Interviewer: The target is the hemin receptor from Pyruvatibacter mobilis: MTPEQVDVVRSSFEVVADRADDAARHFYKKLFSIAPEVRPMFTSDMKAQGRMFVSMLSNVVDRLDRPEEIAPLLEGLAIRHRDYGVRPEHYGPVGAALLYAIAYVHQDEFNREIRGAWVEAFSLLANGMIESAENQVFSSTAAE

The starting nanobody, numbered sequentially along its chain, is: EVQLVESGGGLVQAGGSLRLSCVASGIKIPAQHRAWYRQPPGNERDWVATIMVNAWHQADSVKGRFTVSRDNAKNTLYLQMNSLEPEDTATYYCWDMWQDIWGQGTLVTVSS

In silico complex, binder last:
């Protein structure tokens, strides 16, 4: 990601954070529409899930330009998601739902620049989480 | 109007190869986040592979046999299918994550 794209994501996230309940609600509605098979993975109260979702995004957005800080965060997320049964095939639908929610809360201010920056940010996160989950499985096997 | 168009399907013998293409028509959409899915006759749609900018990932059932690539200049996603088996018989669909749109599908039939 370029420094400009990091700034765009951070500015965009301020809008998401101001409308966190709406963002989370539209994210889960879209996600469950695209990939209904992931719904059983969400057993907590959906309002609490929405707060955790926005909080997780905040932590990631704050560290987009600091790879050494984001790497341990992604490892923890990857392990928890793998334990929930999340597989590589689920990240496409998650990304689509995320972009849908961001577009919703931005309304007519959503544009190609915001889209492109979030696509790059999500790709960095998703690819890192998939690779971390694969490495963790390999590491566990090696420890035997 | 933006549409995804798959092509390159057909009949092939087991052990053979095919290359599928997915191109966006109308407004150019970068092939940054796209996926291949397949639907075997009478079955549900299954994930095959996904590309996310500079990395790609695939289902275990096609690992080592299928390869994903793209041509950004042509805004086209490719699926190279090698060592085809009868179980690979399906309609193959392209999905664009950004637009949340699907192509019409291209039929691949692998004969024994």
């Amino acid at each position: 990601m370029t420094p400009e794209q990091v700034d765009v994501v951070r500015s965009s996230f301020e809008v998401v954070a101001d409308r966190a309940d709406d963002a989370a609600r539209h994210f889960y509605k879209k996600l469950f529409s695209i990939a209904p098979e992931v719904r059983p993975m969400f057993t907590s109260d959906m309002k609490a899930q929405g707060r955790m979702f926005v909080s997780m995004l905040s932590n990631v957005v704050d560290r987009l330009d600091r790879p050494e800080e984001i790497a341990p965060l992604l490892e923890g997320l990857a392990i928890r998601h793998r334990d929930y049964g999340v597989r590589p095939e689920h990240y496409g639908p998650v990304g689509a739902a995320l972009l849908y929610a961001i577009a919703y809360v931005h309304q007519d201010e959503f544009n190609r620049e915001i889209r492109g920056a979030w696509v790059e940010a999500f790709s960095l996160l998703a690819n890192g989480m998939i690779e971390s989950a694969e490495n963790q499985v390999f590491s566990s096997t090696a420890a035997e | 109007e933006v549409q995804l168009v798959e092509s390159g399907g057909g009949l092939v013998q087991a052990g053979g190869s095919l290359r599928l293409s997915c191109v966006a028509s109308g407004i150019k959409i970068p092939a940054q986040h796209r996926a291949w899915y397949r639907q075997p006759p009478g079955n549900e749609r299954d994930w095959v592979a996904t590309i996310m900018v500079n990395a790609w990932h695939q289902a275990d059932s096609v690992k080592g046999r299928f390869t994903v690539s793209r041509d950004n200049a042509k805004n086209t996603l490719y699926l190279q299918m090698n060592s085809l088996e009868p179980e690979d018989t399906a309609t193959y669909y392209c999905w664009d994550m950004w637009q949340d749109i699907w192509g019409q599908g291209t039929l691949v039939t692998v004969s024994s």

Designer: All structures and binding effects here are computed, so experiments might show something different.

Interviewer: The first round is I29L+D100T. What do the original residues touch?

Designer: Ile29 has no steady contact, while Asp100 in CDR3 forms a salt bridge with target Lys30. Computed binding goes down. Thr100 only grazes target Lys30 and Ala96, and Leu29 finds no partner. Losing the charge pair may contribute. The start remains the incumbent, the best design so far and the base for each round.

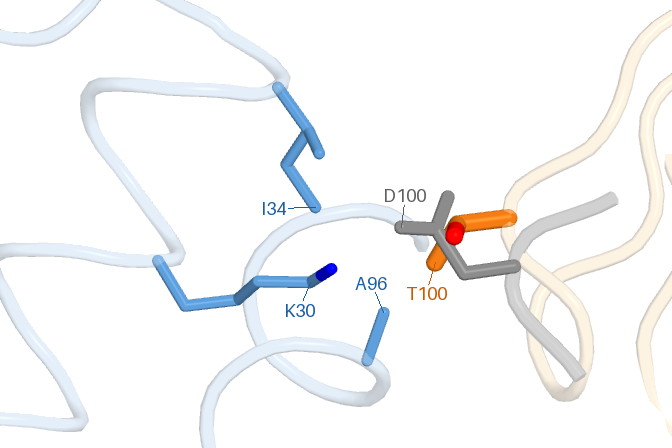
D100T beside target Lys30, Ile34 and Ala96, with the old side chain gray, the new one orange and target residues blue. The close-ups each come from a single predicted structure, whose polar contacts are dashed; only those that persist from model to model count as bonds in the text.

Interviewer: What about I29A+A55Q?

Designer: Ala55 in CDR2 rests against target Asn127, and Ile29 has no lasting partner. Predicted binding is much weaker. No reliable pose emerges, so contacts cannot tell us which replacement is responsible.

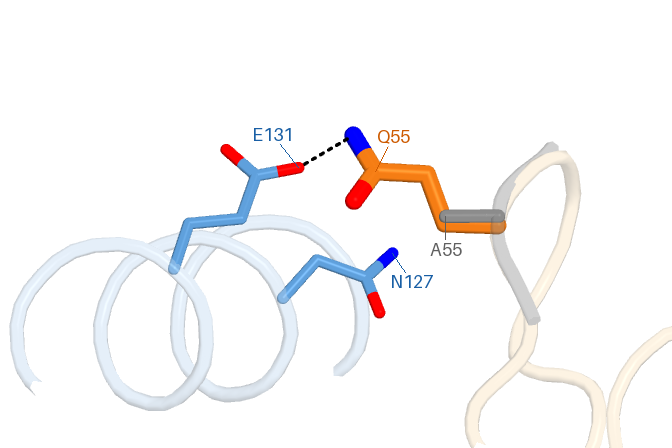
A55Q with target Asn127 and Glu131.

Interviewer: And H33Y+V53S?

Designer: His33 in CDR1 contacts target Val119 and Phe122 and hydrogen-bonds to Ser123. Val53 in CDR2 lies against target Glu120 and Ser123. The modelled interface improves, and this becomes the incumbent. Tyr33 keeps the Val119 contact, while Ser53 hydrogen-bonds to Glu120. A hydroxyl plausibly suits that carboxylate better than valine's methyl groups do, though the credit belongs to the pair.

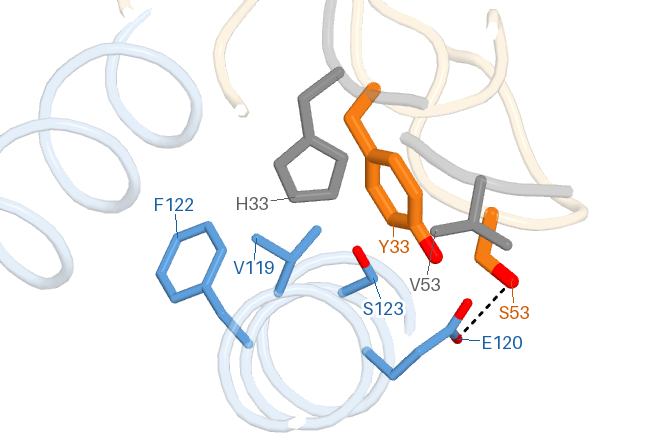
H33Y+V53S with target Val119, Glu120, Phe122 and Ser123.

Interviewer: How does A55R+H57Y fare?

Designer: Both CDR2 residues meet target Asn127, Ala55 by packing and His57 through a hydrogen bond. His57 also touches target Ile130. Computed binding drops sharply. Arg55 gains a salt bridge to target Glu131, and Tyr57 sits against target Pro88 and Ile130, but the nanobody shifts. Neither holds Asn127, and Ser53 loses its bond. The new charge pair apparently cannot compensate.

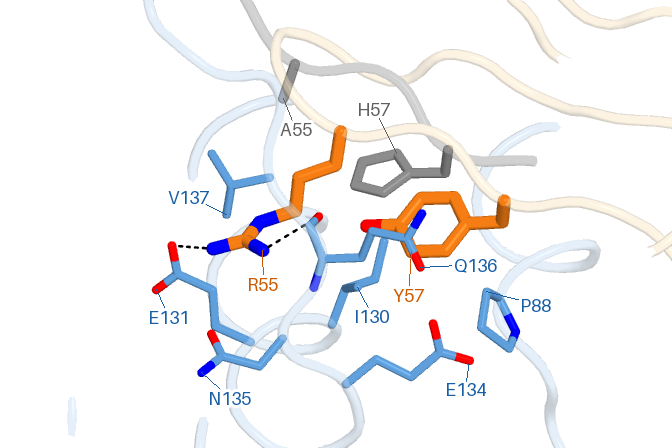
A55R+H57Y with target residues including Pro88, Ile130, Glu131 and Val137.

Interviewer: What happens with K28E+H57V?

Designer: Lys28 in CDR1 has no steady partner, and His57 has its bond to target Asn127. The pair badly underperforms in silico. Glu28 engages nothing consistently. Val57 touches target Pro88 and Ile130, but its side chain cannot hydrogen-bond. The nanobody's Met52 and Ala55 also let go of Asn127, so I suspect that loosened anchor.

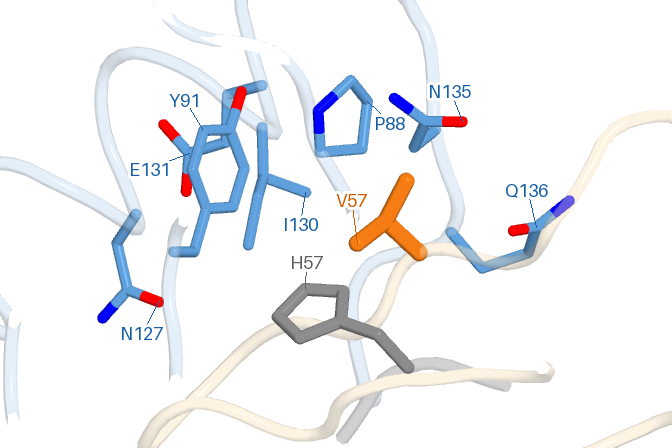
H57V with target residues including Pro88, Asn127 and Ile130.

Interviewer: And S53T+W95F?

Designer: Ser53 bonds to target Glu120, while Trp95 in CDR3 covers target Gly92, Pro93 and Ala96. The modelled interface deteriorates severely, leaving no trustworthy pose. A smaller ring might cover those small residues poorly, or threonine's extra methyl might crowd its site. This round cannot separate the two.

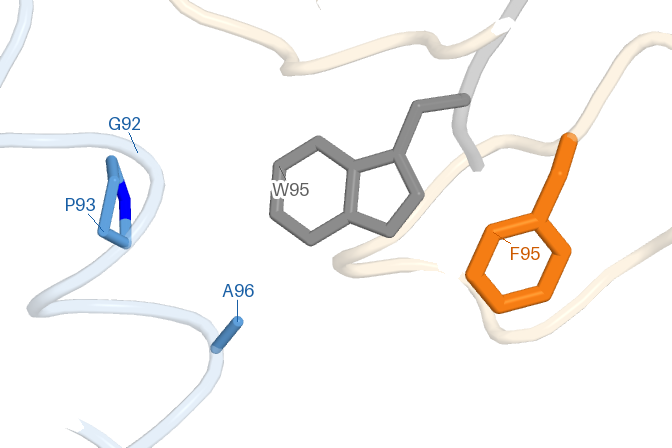
W95F with target Gly92, Pro93 and Ala96.

Interviewer: What does Y33T+H57Y do?

Designer: Tyr33 leans on target Val119, and His57 meets target Asn127 and Ile130. Predicted binding is weaker. Tyr57 keeps both contacts, hydrogen bond included, and adds target Pro88. However, Thr33 only brushes target Val119 and Ser123, and Ser53 loses its bond. Threonine may be too short to replace the ring's packing.

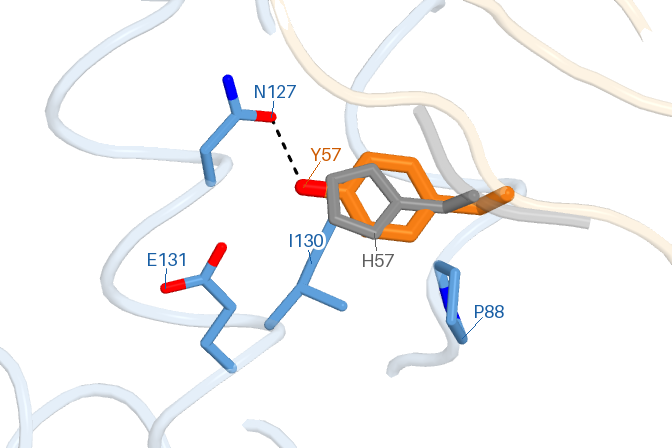
H57Y with target Pro88, Asn127, Ile130 and Glu131.

Interviewer: Suppose the replacements are S53I+D100L.

Designer: Ser53 bonds to target Glu120, and Asp100 pairs with target Lys30. The combination is predicted to diminish binding greatly. Ile53 settles against target Ser123, while Leu100 hardly reaches target Lys30 or Ala96. Hydrocarbon side chains cannot satisfy the two charged partners, which likely explains the loss.

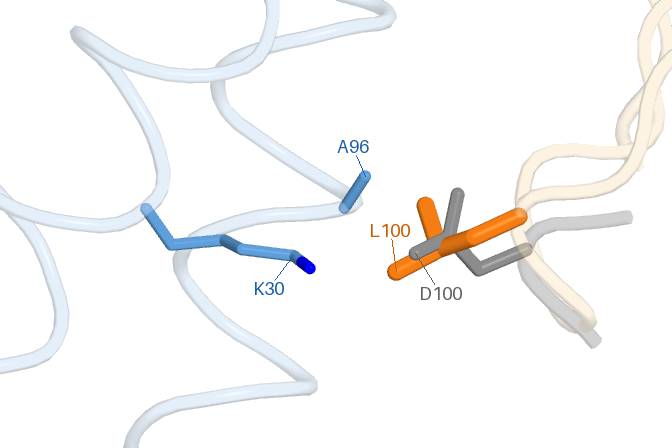
D100L with target Lys30 and Ala96.

Interviewer: What about H57Y alone?

Designer: His57 starts with its bond to target Asn127 and its contact with Ile130. Computed binding goes far down. Tyr57 touches target Pro88 and Ile130 without the bond, the pose moves, and Ser53 releases target Glu120. Tyrosine is therefore costly by itself. Since it can bond to Asn127 alongside Thr33, the trouble may be fitting its larger ring without disturbing the rest of CDR2.

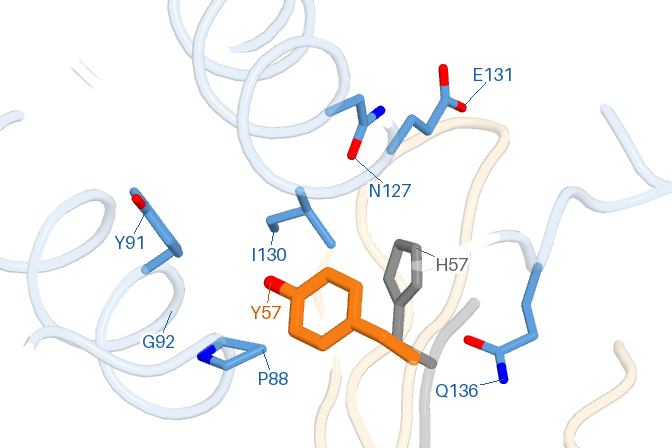
H57Y with target residues including Pro88, Asn127 and Ile130.

Interviewer: How about P30A+Y33R?

Designer: Pro30 in CDR1 has no steady contact, and Tyr33 rests on target Val119. Predicted binding is far weaker, and no dependable pose is found. Removing proline could loosen the loop, and arginine could be a poor match for valine, but both are conjecture.

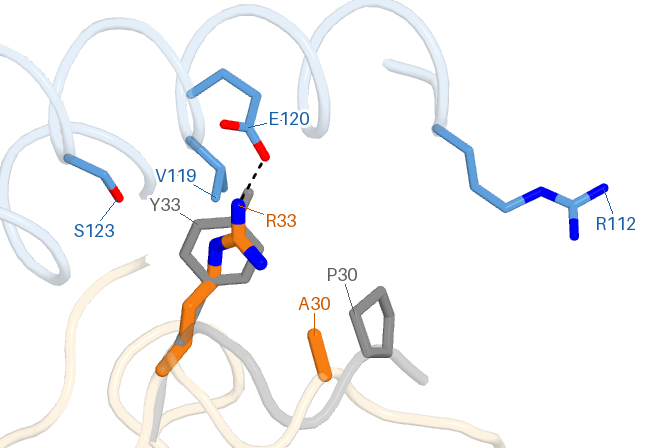
P30A+Y33R with target Arg112, Val119, Glu120 and Ser123.

Interviewer: And M52H?

Designer: Met52 in CDR2 lies along target Ser123, Ala126 and Asn127, with a backbone hydrogen bond to Asn127. The variant underperforms by a wide margin in silico and has no convincing pose. A rigid, polar ring probably cannot follow this helix surface as flexible methionine does.

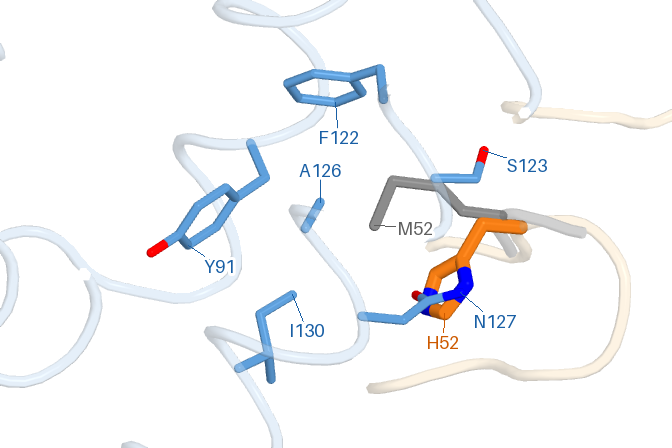
M52H overlaid on the incumbent's pose, with target residues including Ser123, Ala126 and Asn127.

Interviewer: Where does Y33I+S53G lead?

Designer: Tyr33 contacts target Val119, and Ser53 bonds to target Glu120. The modelled interface deteriorates. Ile33 meets target Phe122 instead, Gly53 merely skims target Ser123, and the nanobody shifts, with its Trp98 leaving Val119. The lost ring and hydroxyl may together help set the pose.

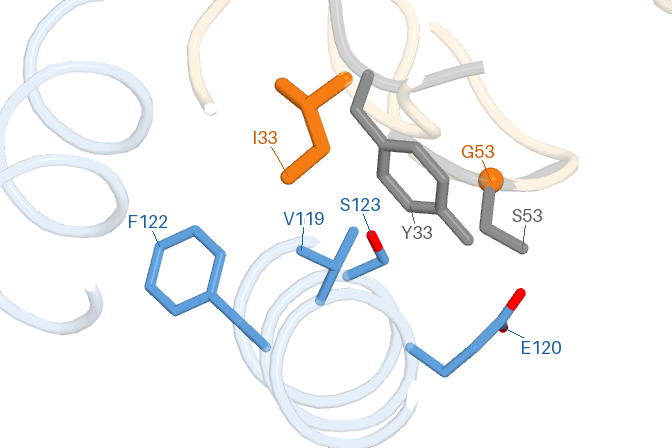
Y33I+S53G with target Val119, Glu120, Phe122 and Ser123.

Interviewer: What comes of P30Y?

Designer: Pro30 makes no lasting contact with the target. The replacement is predicted to diminish binding. Tyr30 only brushes target Arg112 and Gly116. The contacts do not explain the decline, though proline may help shape CDR1.

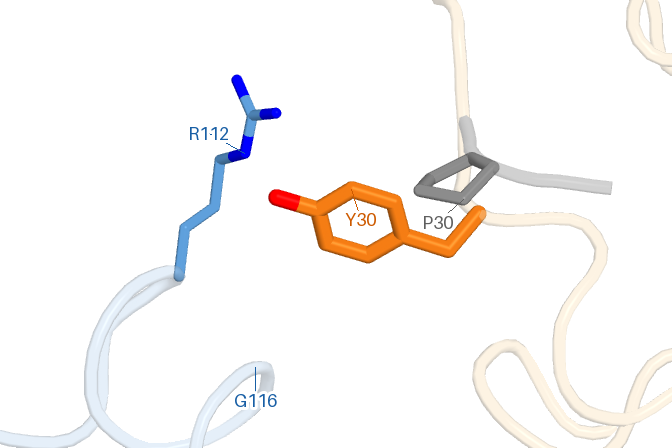
P30Y with target Arg112 and Gly116.

Interviewer: And W95N+W98K, both in CDR3?

Designer: Trp95 covers target Gly92, Pro93 and Ala96. Trp98 lies against target Arg112, Arg115 and Val119, with a backbone hydrogen bond to Arg115. Computed binding falls steeply, with no credible pose. Both broad rings are gone, and lysine would bring positive charge toward the arginines. Either effect could be responsible.

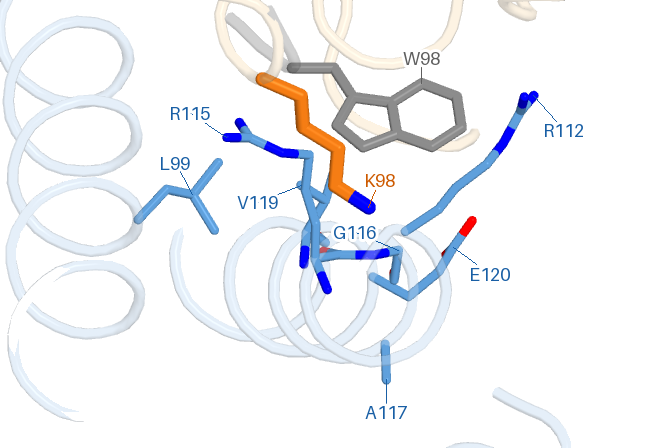
W98K overlaid on the incumbent's pose, with target residues including Arg112, Arg115 and Val119.

Interviewer: What does K28D do?

Designer: Lys28 has no steady contact with the target. Predicted binding is much stronger, and this becomes the incumbent. Asp28 makes a backbone hydrogen bond with target Arg112. Reversing the charge may ease the approach to this positive patch, although no salt bridge appears. Glutamate here came only with H57V, which could have masked a similar benefit.

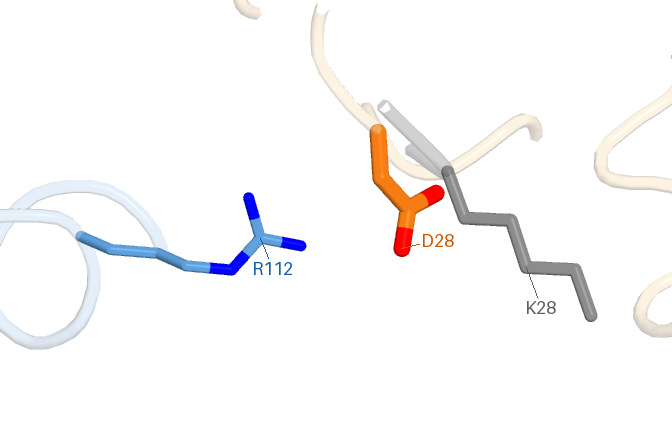
K28D with target Arg112.

Interviewer: How does M52I+H57Y compare?

Designer: Met52 now contacts target Tyr91, Ser123 and Ala126. Its backbone bonds to target Asn127, as does His57. The modelled interface deteriorates greatly. The pose shifts, with Ile52 bonding through its backbone to target Ser123 and Tyr57 bonding to the backbone of target Gly92. The hold on Asn127 is lost, which likely matters. H57Y is already costly alone, so isoleucine's share is unclear.

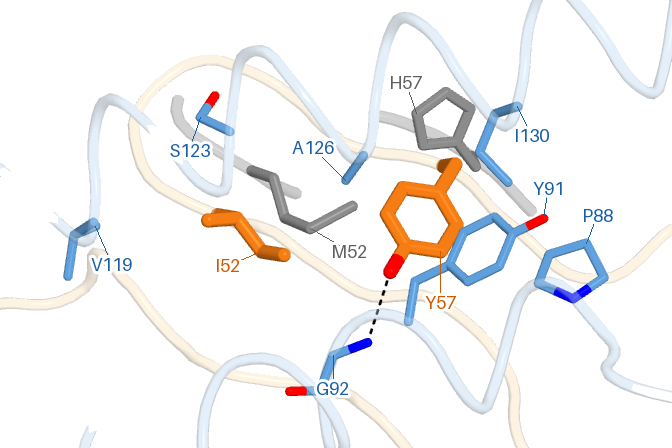
M52I+H57Y with target residues including Pro88, Gly92, Ser123 and Ile130.

Interviewer: What about M97I?

Designer: Met97 in CDR3 reaches between helices to target Gly92, Gly95, Ala96 and Phe122. Computed binding goes down substantially. Ile97 retains only Gly92 and Ala96. The nanobody's Trp98 moves toward target Gly95 and Leu99, and both it and Asp28 lose target Arg112. Isoleucine is similarly hydrophobic, but seems too short and branched for this recess.

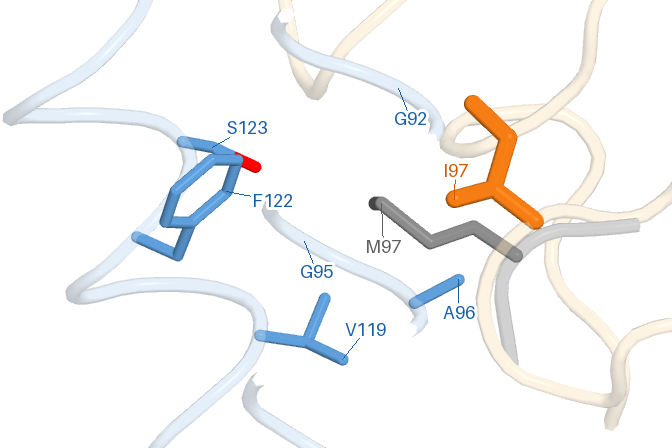
M97I with target residues including Gly92, Gly95, Ala96 and Phe122.

Interviewer: And I29D?

Designer: Ile29 still lacks a steady partner. The variant underperforms the incumbent in silico. Asp29 forms a salt bridge with target Arg115, but Asp28 loses its bond to target Arg112, and Trp98 loses its Arg112 packing and its bond to Arg115. The new pairing seems to displace more useful contacts.

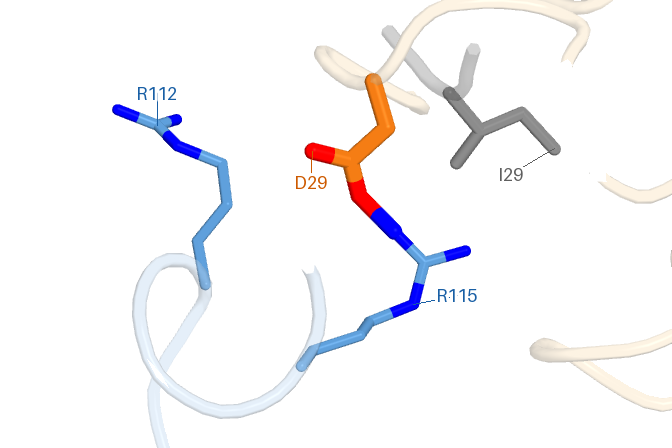
I29D with target Arg112 and Arg115.

Interviewer: Which design comes out best overall?

Designer: The one carrying K28D+H33Y+V53S. Its predicted binding is much stronger than the start's, and its interface is modelled with confidence: EVQLVESGGGLVQAGGSLRLSCVASGIDIPAQYRAWYRQPPGNERDWVATIMSNAWHQADSVKGRFTVSRDNAKNTLYLQMNSLEPEDTATYYCWDMWQDIWGQGTLVTVSS

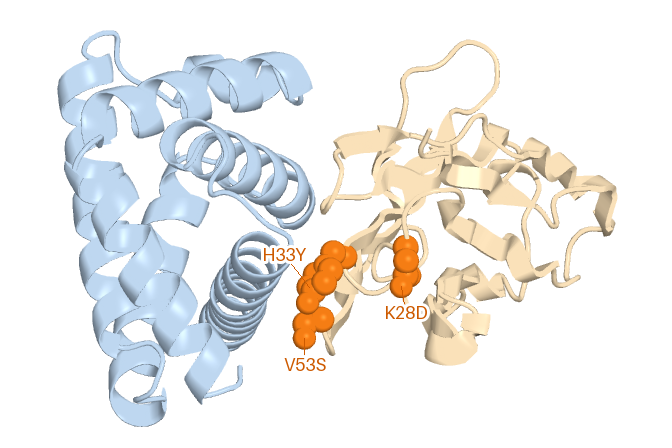
The whole final complex, with the target pale blue, the nanobody pale orange and side chains that differ from the start as orange spheres.

Interviewer: What does this target want from a binder?

Designer: The predictions favor a hydrophobic center with precisely placed polar contacts around it. In CDR3, they favor long, unbranched Met97 reaching target Gly95 and Phe122. Beside it, broad Trp95 covers target Gly92 and Ala96, and Trp98 spans target Arg112 to Val119, although neither tryptophan is replaced alone. Framework Trp47, never varied, rests on target Pro88 and Glu89.

In CDR2, flexible Met52, small Ala55 and compact, hydrogen-bonding His57 hold target Asn127. Aromatic Tyr33 and small, polar Ser53 are favored together, both bonding to target Glu120 in the final model. Acidic residues suit position 28, near target Arg112, and apparently position 100, opposite target Lys30.

The predictions argue against tyrosine at 30 or 57, histidine at 52, isoleucine at 97, and stripping the polar groups from 53 and 100. They also discourage adding a salt bridge, as at 29 or 55, when it comes at the expense of contacts already holding the pose.